# Mutating a nanobody against a plasmid stabilization system protein

The target is a plasmid stabilization system protein from the PVC group.

Target sequence: MNVQLSGEAERDLLNGVAFYDGGDRHAGDHFLESLTTDLRSLSFLGGVHAMRHGYHCMSASRFPFAIYYAVDSGSIFVIAILDERRDPGWIANRLQLG

Starting nanobody, numbered sequentially along the chain: QLQLVESGGGLVQAGGSMRLSCAASRNIRLMYTGWHRQAPGKQRELVAKIRLIDINYADSVKGRFTISRDNTKNTVYLQMNSLKVEDTAVYYCAATDVETKETYWGQGTQVTVSS

Predicted structure:
């Protein structure tokens, strides 16, 4: 299956990289590599994850992040990549709007 | 300033495999990075490029070539399998900054595929 990031999800990913760069430059590199691996796994795992807030939700393998996506006609659309530690109300609002 | 240095090129028999590496002098993780090639008498053409999860290949290499990147080593790789004589070219590493639109080029490495 083809995996695509929305513009908002790409921004989420880059914001996460910048966050981890704040402590150690390699932490940002490790975050990006880990998240990219997780995202690419959706090409064969897309659709298997439980639904939250109307989207499939995959927990990142090595970071406290969740990947929210939809499946449409054999394509995977990632709509958000959010820190699981953020305010739950903010997360719900973000996912209802997008 | 960004410097790119290719390695891994050489002579290989048709049907064989070869791996190219491109070492960058600084972090390139947010850039479009990839490989172009130029055969004698032909225009330079894109072979493969990668940014984040976005990966693109030229139709002529799909299924045979794989691009990858190790951001902790500032290195881009091109794994070339099932090589054909028409893959003979100088292969160039390229990195494009998405904000400034500036593209940096390596010096190139020769790949020669013999029958």
């Amino acid at each position: 299956m083809n995996v695509q990031l929305s513009g908002e999800a790409e921004r989420d990913l880059l914001n996460g990289v910048a966050f981890y760069d704040g402590g150690d430059r390699h932490a940002g590199d490790h975050f990006l590599e880990s998240l990219t691996t997780d995202l690419r796994s959706l090409s064969f795992l897309g659709g298997v994850h439980a639904m939250r807030h109307g989207y499939h939700c995959m927990s990142a393998s090595r970071f406290p992040f969740a990947i929210y996506y939809a499946v449409d006609s054999g394509s995977i659309f990632v709509i958000a990549i959010l820190d699981e530690r953020r305010d739950p109300g903010w997360i719900a609002n973000r996912l209802q709007l997008g | 300033q960004l410097q790119l240095v290719e390695s891994g090129g050489g002579l290989v028999q048709a049907g064989g495999s070869m791996r190219l590496s491109c070492a960058a002098s600084r972090n390139i993780r947010l850039m479009y990075t990839g490989w172009h090639r130029q055969a004698p008498g032909k225009q330079r053409e894109l072979v493969a490029k990668i940014r984040l999860i976005d990966i693109n290949y030229a139709d002529s290499v799909k299924g045979r070539f794989t691009i990858s990147r190790d951001n902790t080593k500032n290195t881009v790789y091109l794994q070339m399998n099932s090589l054909k004589v028409e893959d003979t070219a100088v292969y160039y590493c390229a990195a494009t900054d998405v904000e400034t639109k500036e593209t940096y080029w390596g010096q190139g490495t020769q790949v020669t595929v013999s029958s």

All structures and outcomes here are computed predictions, and none has been measured in the laboratory.

## Round 1: L30S and R51H

Modelling L30S with R51H suggests poorer binding to the target. In the starting nanobody, L30 of the CDR1 loop rests against target L14, and R51 of CDR2 forms a salt bridge with target E10. Serine offers little hydrophobic surface and histidine is mostly uncharged, so both contacts may suffer. The mutant has no reliable pose in which to check this, and the starting design remains the parent sequence.

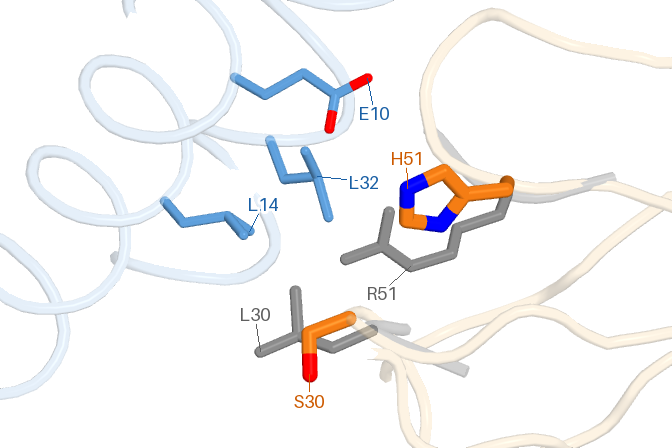
L30S and R51H beside target E10, L14 and L32, with old side chains in gray, new ones in orange and target residues in blue. Dashes in these pictures mark polar contacts in a single prediction; some don't hold up in repeat predictions, and the text doesn't count them.

## Round 2: R51N and L52Y

Per the model, R51N with L52Y probably lowers affinity. Binder L52 lies against target E10 and L32, while its backbone hydrogen-bonds to target R40. Tyrosine may be too bulky there, and neutral asparagine at 51 cannot keep the salt bridge. The mutant's placement is uncertain, and the parent sequence stays.

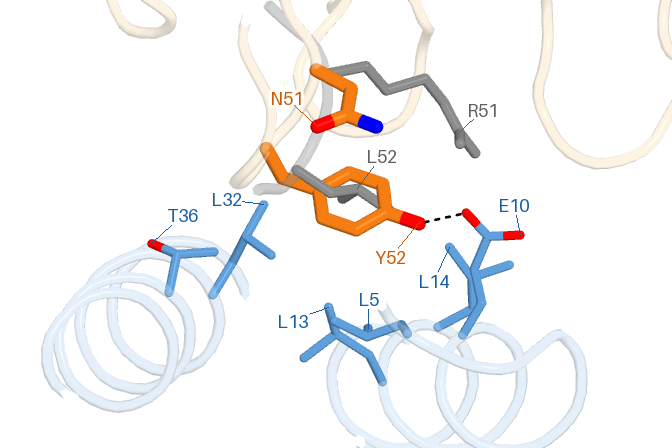
L52Y and R51N among target L5, E10, L13, L14, L32 and T36.

## Round 3: N27D and L52E

Introducing N27D and L52E is expected to lower binding, so neither is kept. Binder N27 only grazes target R25 and D29, whereas L52 sits within the interface. No dependable structure emerges, but each mutation would put a negative charge near an acidic target residue, D29 or E10, making repulsion a plausible cause.

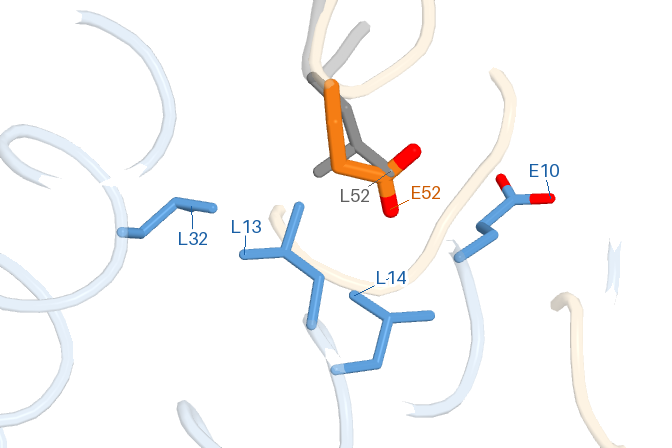
L52E next to target E10, L13, L14 and L32.

## Round 4: R29N and R51K

If R29N and R51K are applied, predicted binding goes down sharply. Binder R29, in CDR1, pairs with target D21 and D29 and leans on target L32. Asparagine has neither its charge nor its reach, while lysine at 51 keeps the charge but changes its geometry. The lost salt bridges at 29 are a natural suspect, though the mutant's pose is unresolved. Both mutations are dropped.

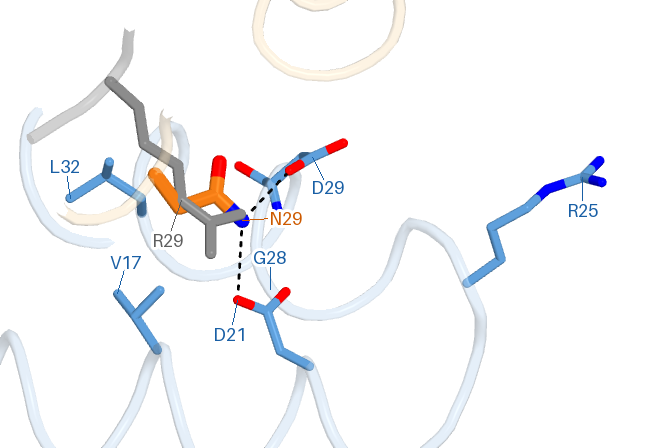
R29N with target V17, D21, R25, G28, D29 and L32.

## Round 5: R26Q and I53W

Here is what R26Q and I53W do in the model: they greatly lower affinity. Binder R26 has no lasting contact, but I53, in CDR2, nestles among target V3, L5, T36 and L39. Tryptophan may simply be too large for this mostly hydrophobic pocket. The mutant cannot be placed reliably and is set aside.

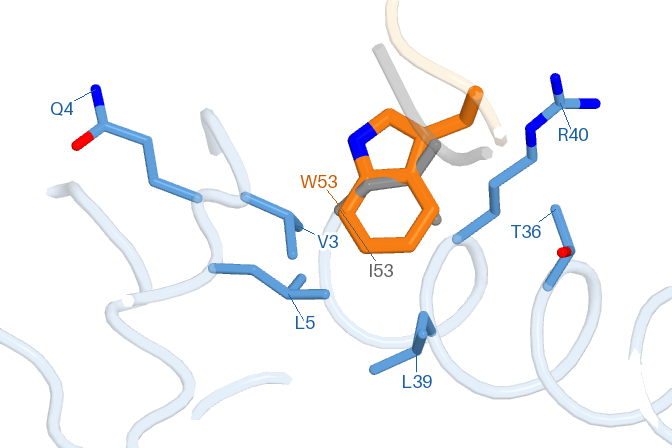
I53W amid target V3, Q4, L5, T36, L39 and R40.

## Round 6: R29K and R51Y

Next come R29K and R51Y, and predicted affinity is much improved. Binder K29 keeps the salt bridges to target D21 and D29 and the contact with L32, and also fits against V17, G28 and D29. Lysine's slimmer tip may settle here more easily than arginine's broad guanidinium group.

Binder Y51 replaces the salt bridge to target E10 with a hydrogen bond, and the backbone of binder I53 gains one to target R40. Both mutations enter the parent sequence and share the credit.

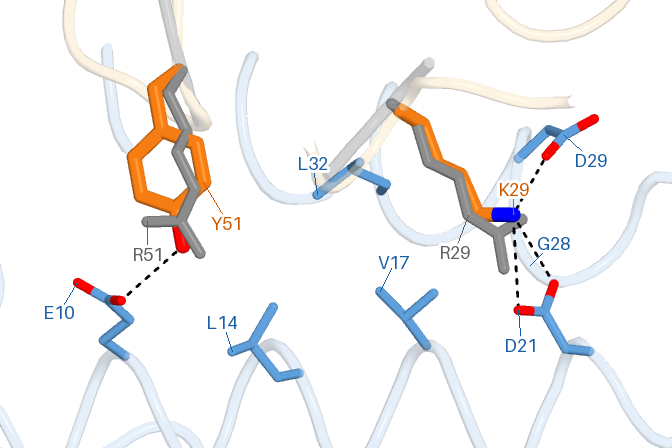
R29K and R51Y with target E10, L14, V17, D21, G28, D29 and L32.

## Round 7: K29R and E99D

Modelling K29R with E99D suggests poorer binding. Arginine retains both salt bridges and the contact with target L32, but loses lysine's close fit against target V17, G28 and D29. Binder Y51 gains some packing against target E10. Since position 99, in CDR3, makes no steady contact in either form, the looser fit at 29 is the likelier cause. The parent sequence is unchanged.

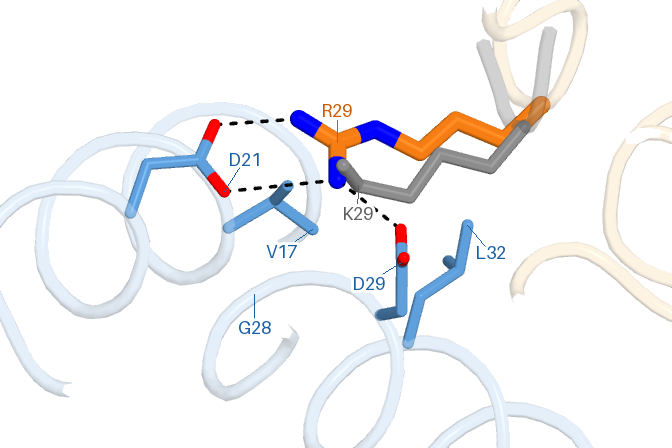
K29R beside target V17, D21, G28, D29 and L32.

## Round 8: K29Y and I53N

Per the model, K29Y with I53N probably lowers affinity by a wide margin. The nanobody adopts a different pose: its Y29 touches target Q4 and hydrogen-bonds to target E10 and the L5 backbone, while its N53 makes a backbone hydrogen bond to E10. Removing both the charge at 29 and the hydrophobic side chain at 53 seems to leave too little holding the original arrangement. Neither mutation is kept.

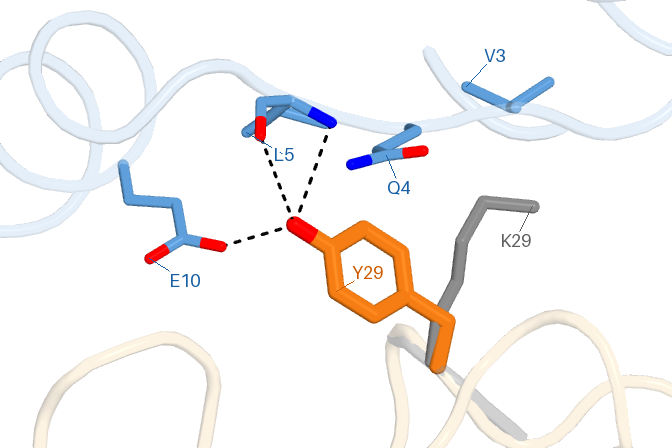
K29Y near target V3, Q4, L5 and E10, with the old binder laid onto the new pose.

## Round 9: I50E and N56D

Introducing I50E and N56D is expected to raise binding. Binder I50, in CDR2, only brushes target R40, but glutamate forms a salt bridge with it, turning a marginal contact into a complementary charge pair. Binder position 56 has no stable contact before or after. The salt bridge is the apparent explanation, although the mutations are not tested separately, and both join the parent sequence.

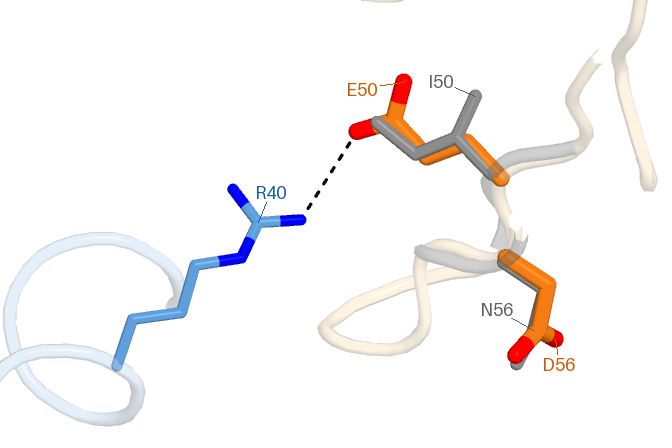
I50E and N56D shown with target R40.

## Round 10: E50R and I53T

If E50R and I53T are applied, computed binding falls steeply. Arginine at 50 would face target R40 with a like charge, and threonine at 53 would bring a smaller, more polar group to the pocket by target V3, L5 and L39. Without a trustworthy pose, both explanations are inferences from the parent sequence, which stays.

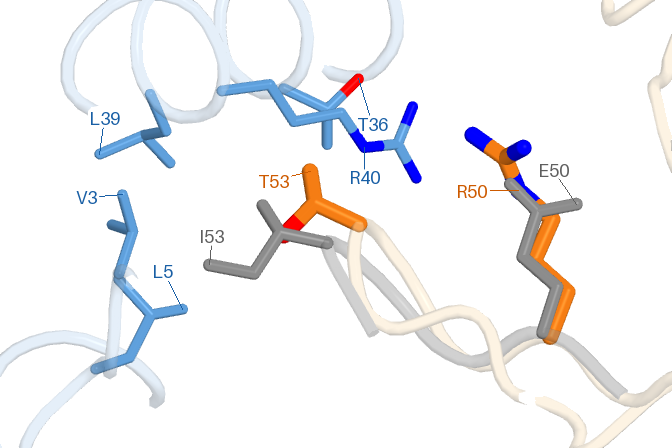
I53T and E50R laid onto the earlier design's pose, with target V3, L5, T36, L39 and R40.

## Round 11: E50Y and I53F

Here is the predicted effect of E50Y and I53F: much lower affinity. Tyrosine gives up the charge that pairs with target R40. Phenylalanine keeps binder position 53 hydrophobic, but its flat ring may sit poorly where branched isoleucine fits. The model finds no convincing pose, and the pair is discarded.

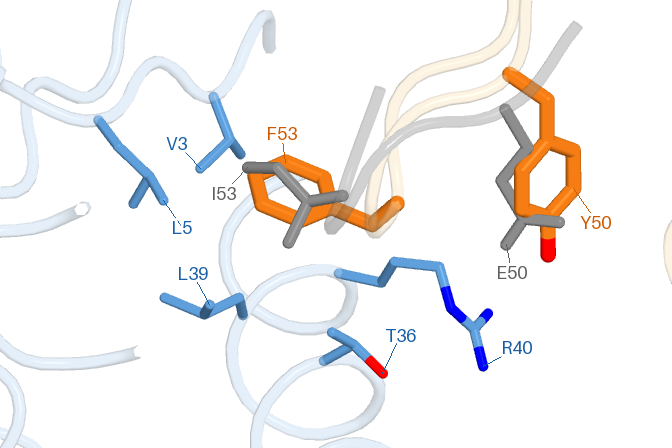
I53F and E50Y among target V3, L5, T36, L39 and R40.

## Round 12: K29V and L52M

With K29V and L52M, predicted affinity is greatly worsened. Valine cannot form the salt bridges to target D21 and D29. Binder L52 now lies against target E10, L13 and L14, and flexible methionine may fill that space less snugly. The mutant's own contacts are uncertain, and the parent sequence stands.

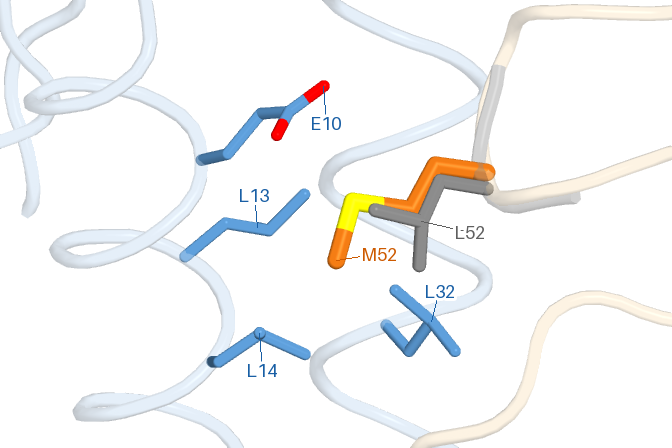
L52M beside target E10, L13, L14 and L32.

## Round 13: L30I and Y32E

Modelling L30I with Y32E, both in CDR1, suggests better binding. Binder L30 touches target L14 and V17, whereas I30 touches only L14, and position 32 has no steady contact either way. Elsewhere, binder Y51, I53 and T72 gain packing against target E10, R40 and D29, respectively, while binder L52 loses target L14. The mutated residues' contacts do not explain the gain, though the interface may have resettled slightly. Both mutations are carried forward.

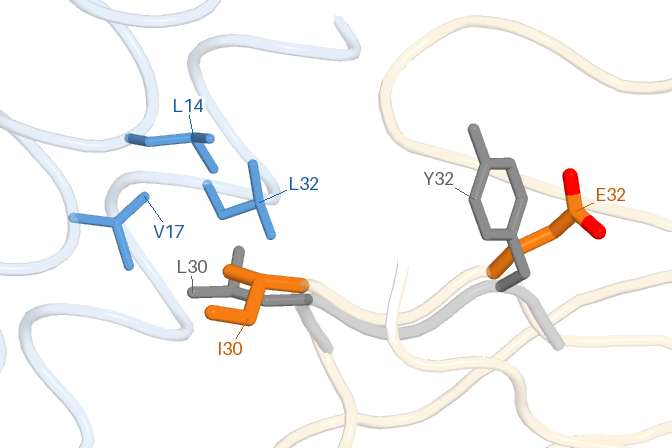
L30I and Y32E shown with target L14, V17 and L32.

## Round 14: K29T and I53Q

Per the model, K29T with I53Q probably weakens binding severely. Short, neutral threonine cannot replace lysine between target D21 and D29, and glutamine brings a polar amide to the hydrophobic site that binder I53 occupies. The chemistry resembles round 8, but this time no clear pose appears. Neither mutation is retained.

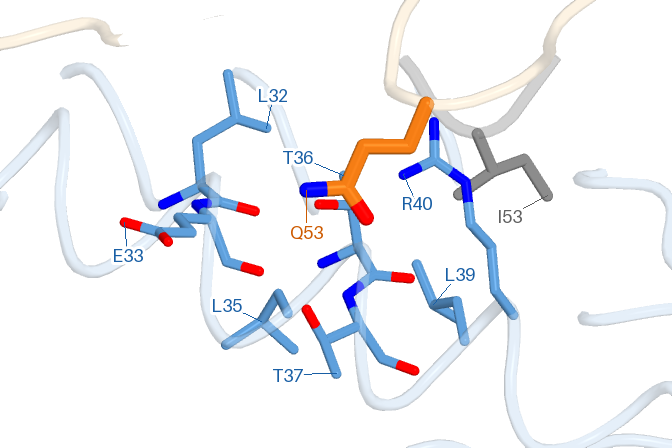
I53Q laid onto the earlier design's pose, with target L32, E33, L35, T36, T37, L39 and R40.

## Round 15: K29R and L52N

Introducing K29R and L52N is expected to lower binding greatly, so the parent sequence stays. Arginine at 29 fits less closely than lysine in round 7, and asparagine at 52 would remove hydrophobic surface from beside target E10 and L13. Either could contribute, and the mutant's position is too uncertain to say more.

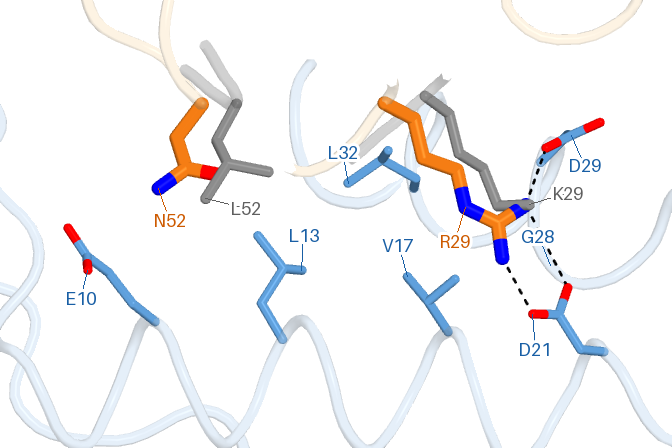
K29R and L52N with target E10, L13, V17, D21, G28, D29 and L32.

## Round 16: K29R and K101G

If K29R and K101G are applied, predicted binding drops a long way. Binder R29 keeps both salt bridges and touches target V17 and L32, but no longer packs against G28 and D29. Binder L52 also loses target L13. This again points toward lysine at 29, although the contacts hardly explain so large a drop. Position 101 has no steady target contact, but glycine there might loosen CDR3. The pair is rejected.

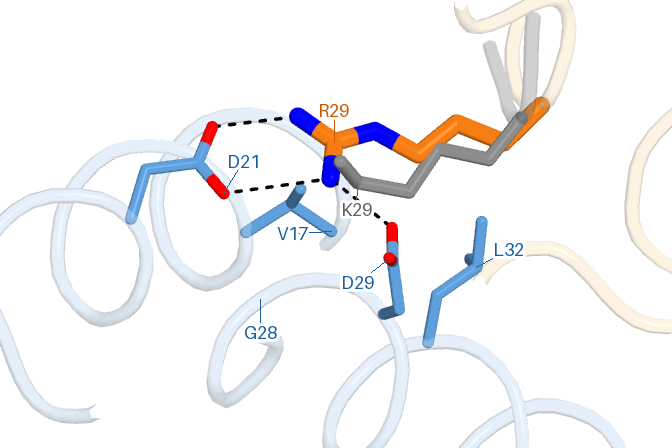
K29R among target V17, D21, G28, D29 and L32.

## Round 17: I53F and D54V

Here is what I53F and D54V do to computed affinity: they lower it sharply. Binder F53 touches the same target residues as isoleucine, yet the backbone hydrogen bonds from binder positions 52 and 53 to target R40 disappear, as does the contact of binder I55 with R40. The ring may occupy the pocket at the cost of displacing the loop. D54V, which loses a glancing contact with target V3, could also alter the loop's shape. Neither is kept.

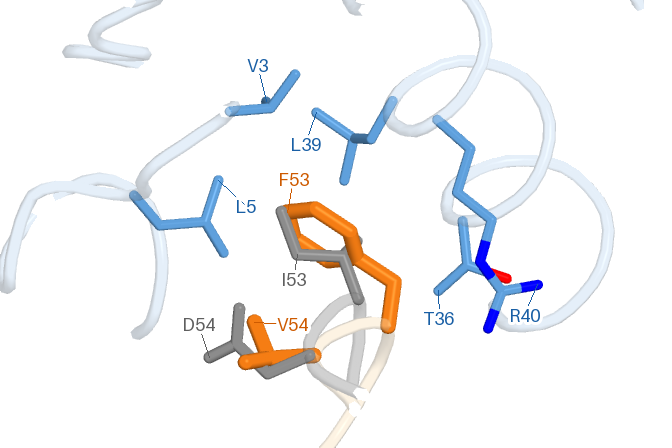
I53F and D54V beside target V3, L5, T36, L39 and R40.

## Round 18: Y51K and I53L

With Y51K and I53L, predicted affinity is far worse. Binder Y51 both hydrogen-bonds to target E10 and rests against it. Lysine could in principle pair with E10, but it lacks the ring, and leucine at 53 has isoleucine's size with different branching. Shape may therefore matter at either site, though no reliable pose confirms it. The parent sequence stays.

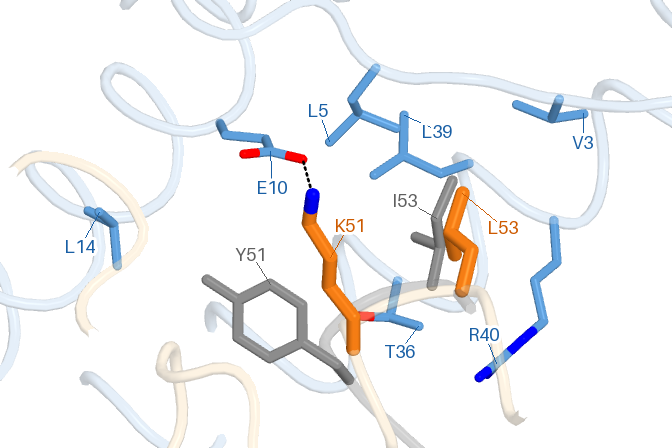
I53L and Y51K with target V3, L5, E10, L14, T36, L39 and R40.

## Round 19: E50Q and L52Q

Modelling E50Q with L52Q suggests much poorer binding. Glutamine at 50 resembles glutamate but lacks the charge for a salt bridge to target R40, and at 52 it would put a polar group against target L13. The mutant has no well-defined pose and is not carried forward.

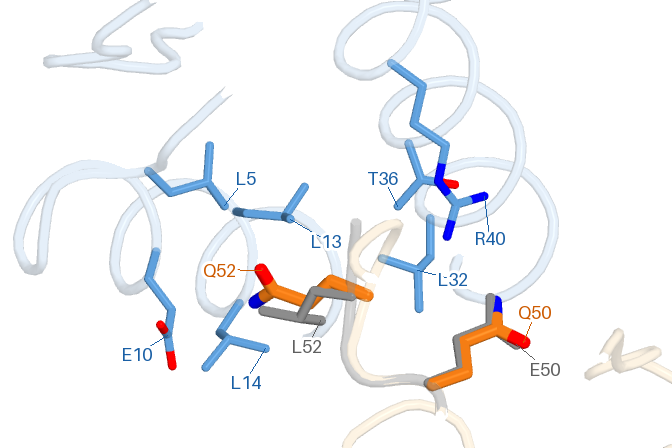
L52Q and E50Q laid onto the earlier design's pose, with target L5, E10, L13, L14, L32, T36 and R40.

## The resulting design

The best design carries R29K, L30I, Y32E, I50E, R51Y and N56D, from rounds 6, 9 and 13. It is predicted to bind far better than the starting nanobody, and its interface is modelled with confidence.

Final sequence: QLQLVESGGGLVQAGGSMRLSCAASRNIKIMETGWHRQAPGKQRELVAKEYLIDIDYADSVKGRFTISRDNTKNTVYLQMNSLKVEDTAVYYCAATDVETKETYWGQGTQVTVSS

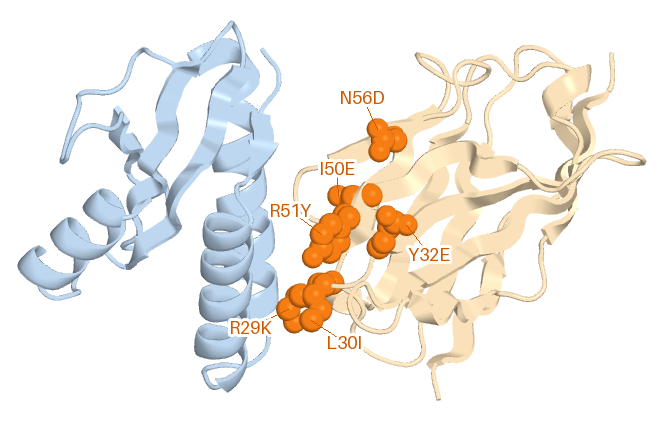
The whole final complex, with the target in pale blue, the binder in pale orange and side chains that differ from the start as orange spheres.

## What this target wants from a binder

The predictions favor an interface carried by CDR1 and CDR2. In CDR1, they prefer lysine at 29, whose charge meets target D21 and D29 while its chain lies along V17, G28 and L32. A hydrophobic residue at binder position 30 covers target L14. Binder N27 and the framework residues N71 and T72 add contacts around target D29.

In CDR2, they favor glutamate at 50 opposite target R40, tyrosine at 51 against target E10, leucine at 52 beside target L13, and isoleucine at 53 in the pocket of target V3, L5, T36 and L39. The loop's shape also appears important, since its backbone at 52 and 53 hydrogen-bonds to target R40 and its I55 rests on the same residue.

Every round pairs two mutations, so individual preferences remain inferences. With that caution, the predictions argue against a neutral residue or a return to arginine at 29, against removing the negative charge at 50, and against replacing L52 or I53. At those two positions, even variants with other hydrophobic side chains fare worse, which suggests that shape matters as well as hydrophobicity.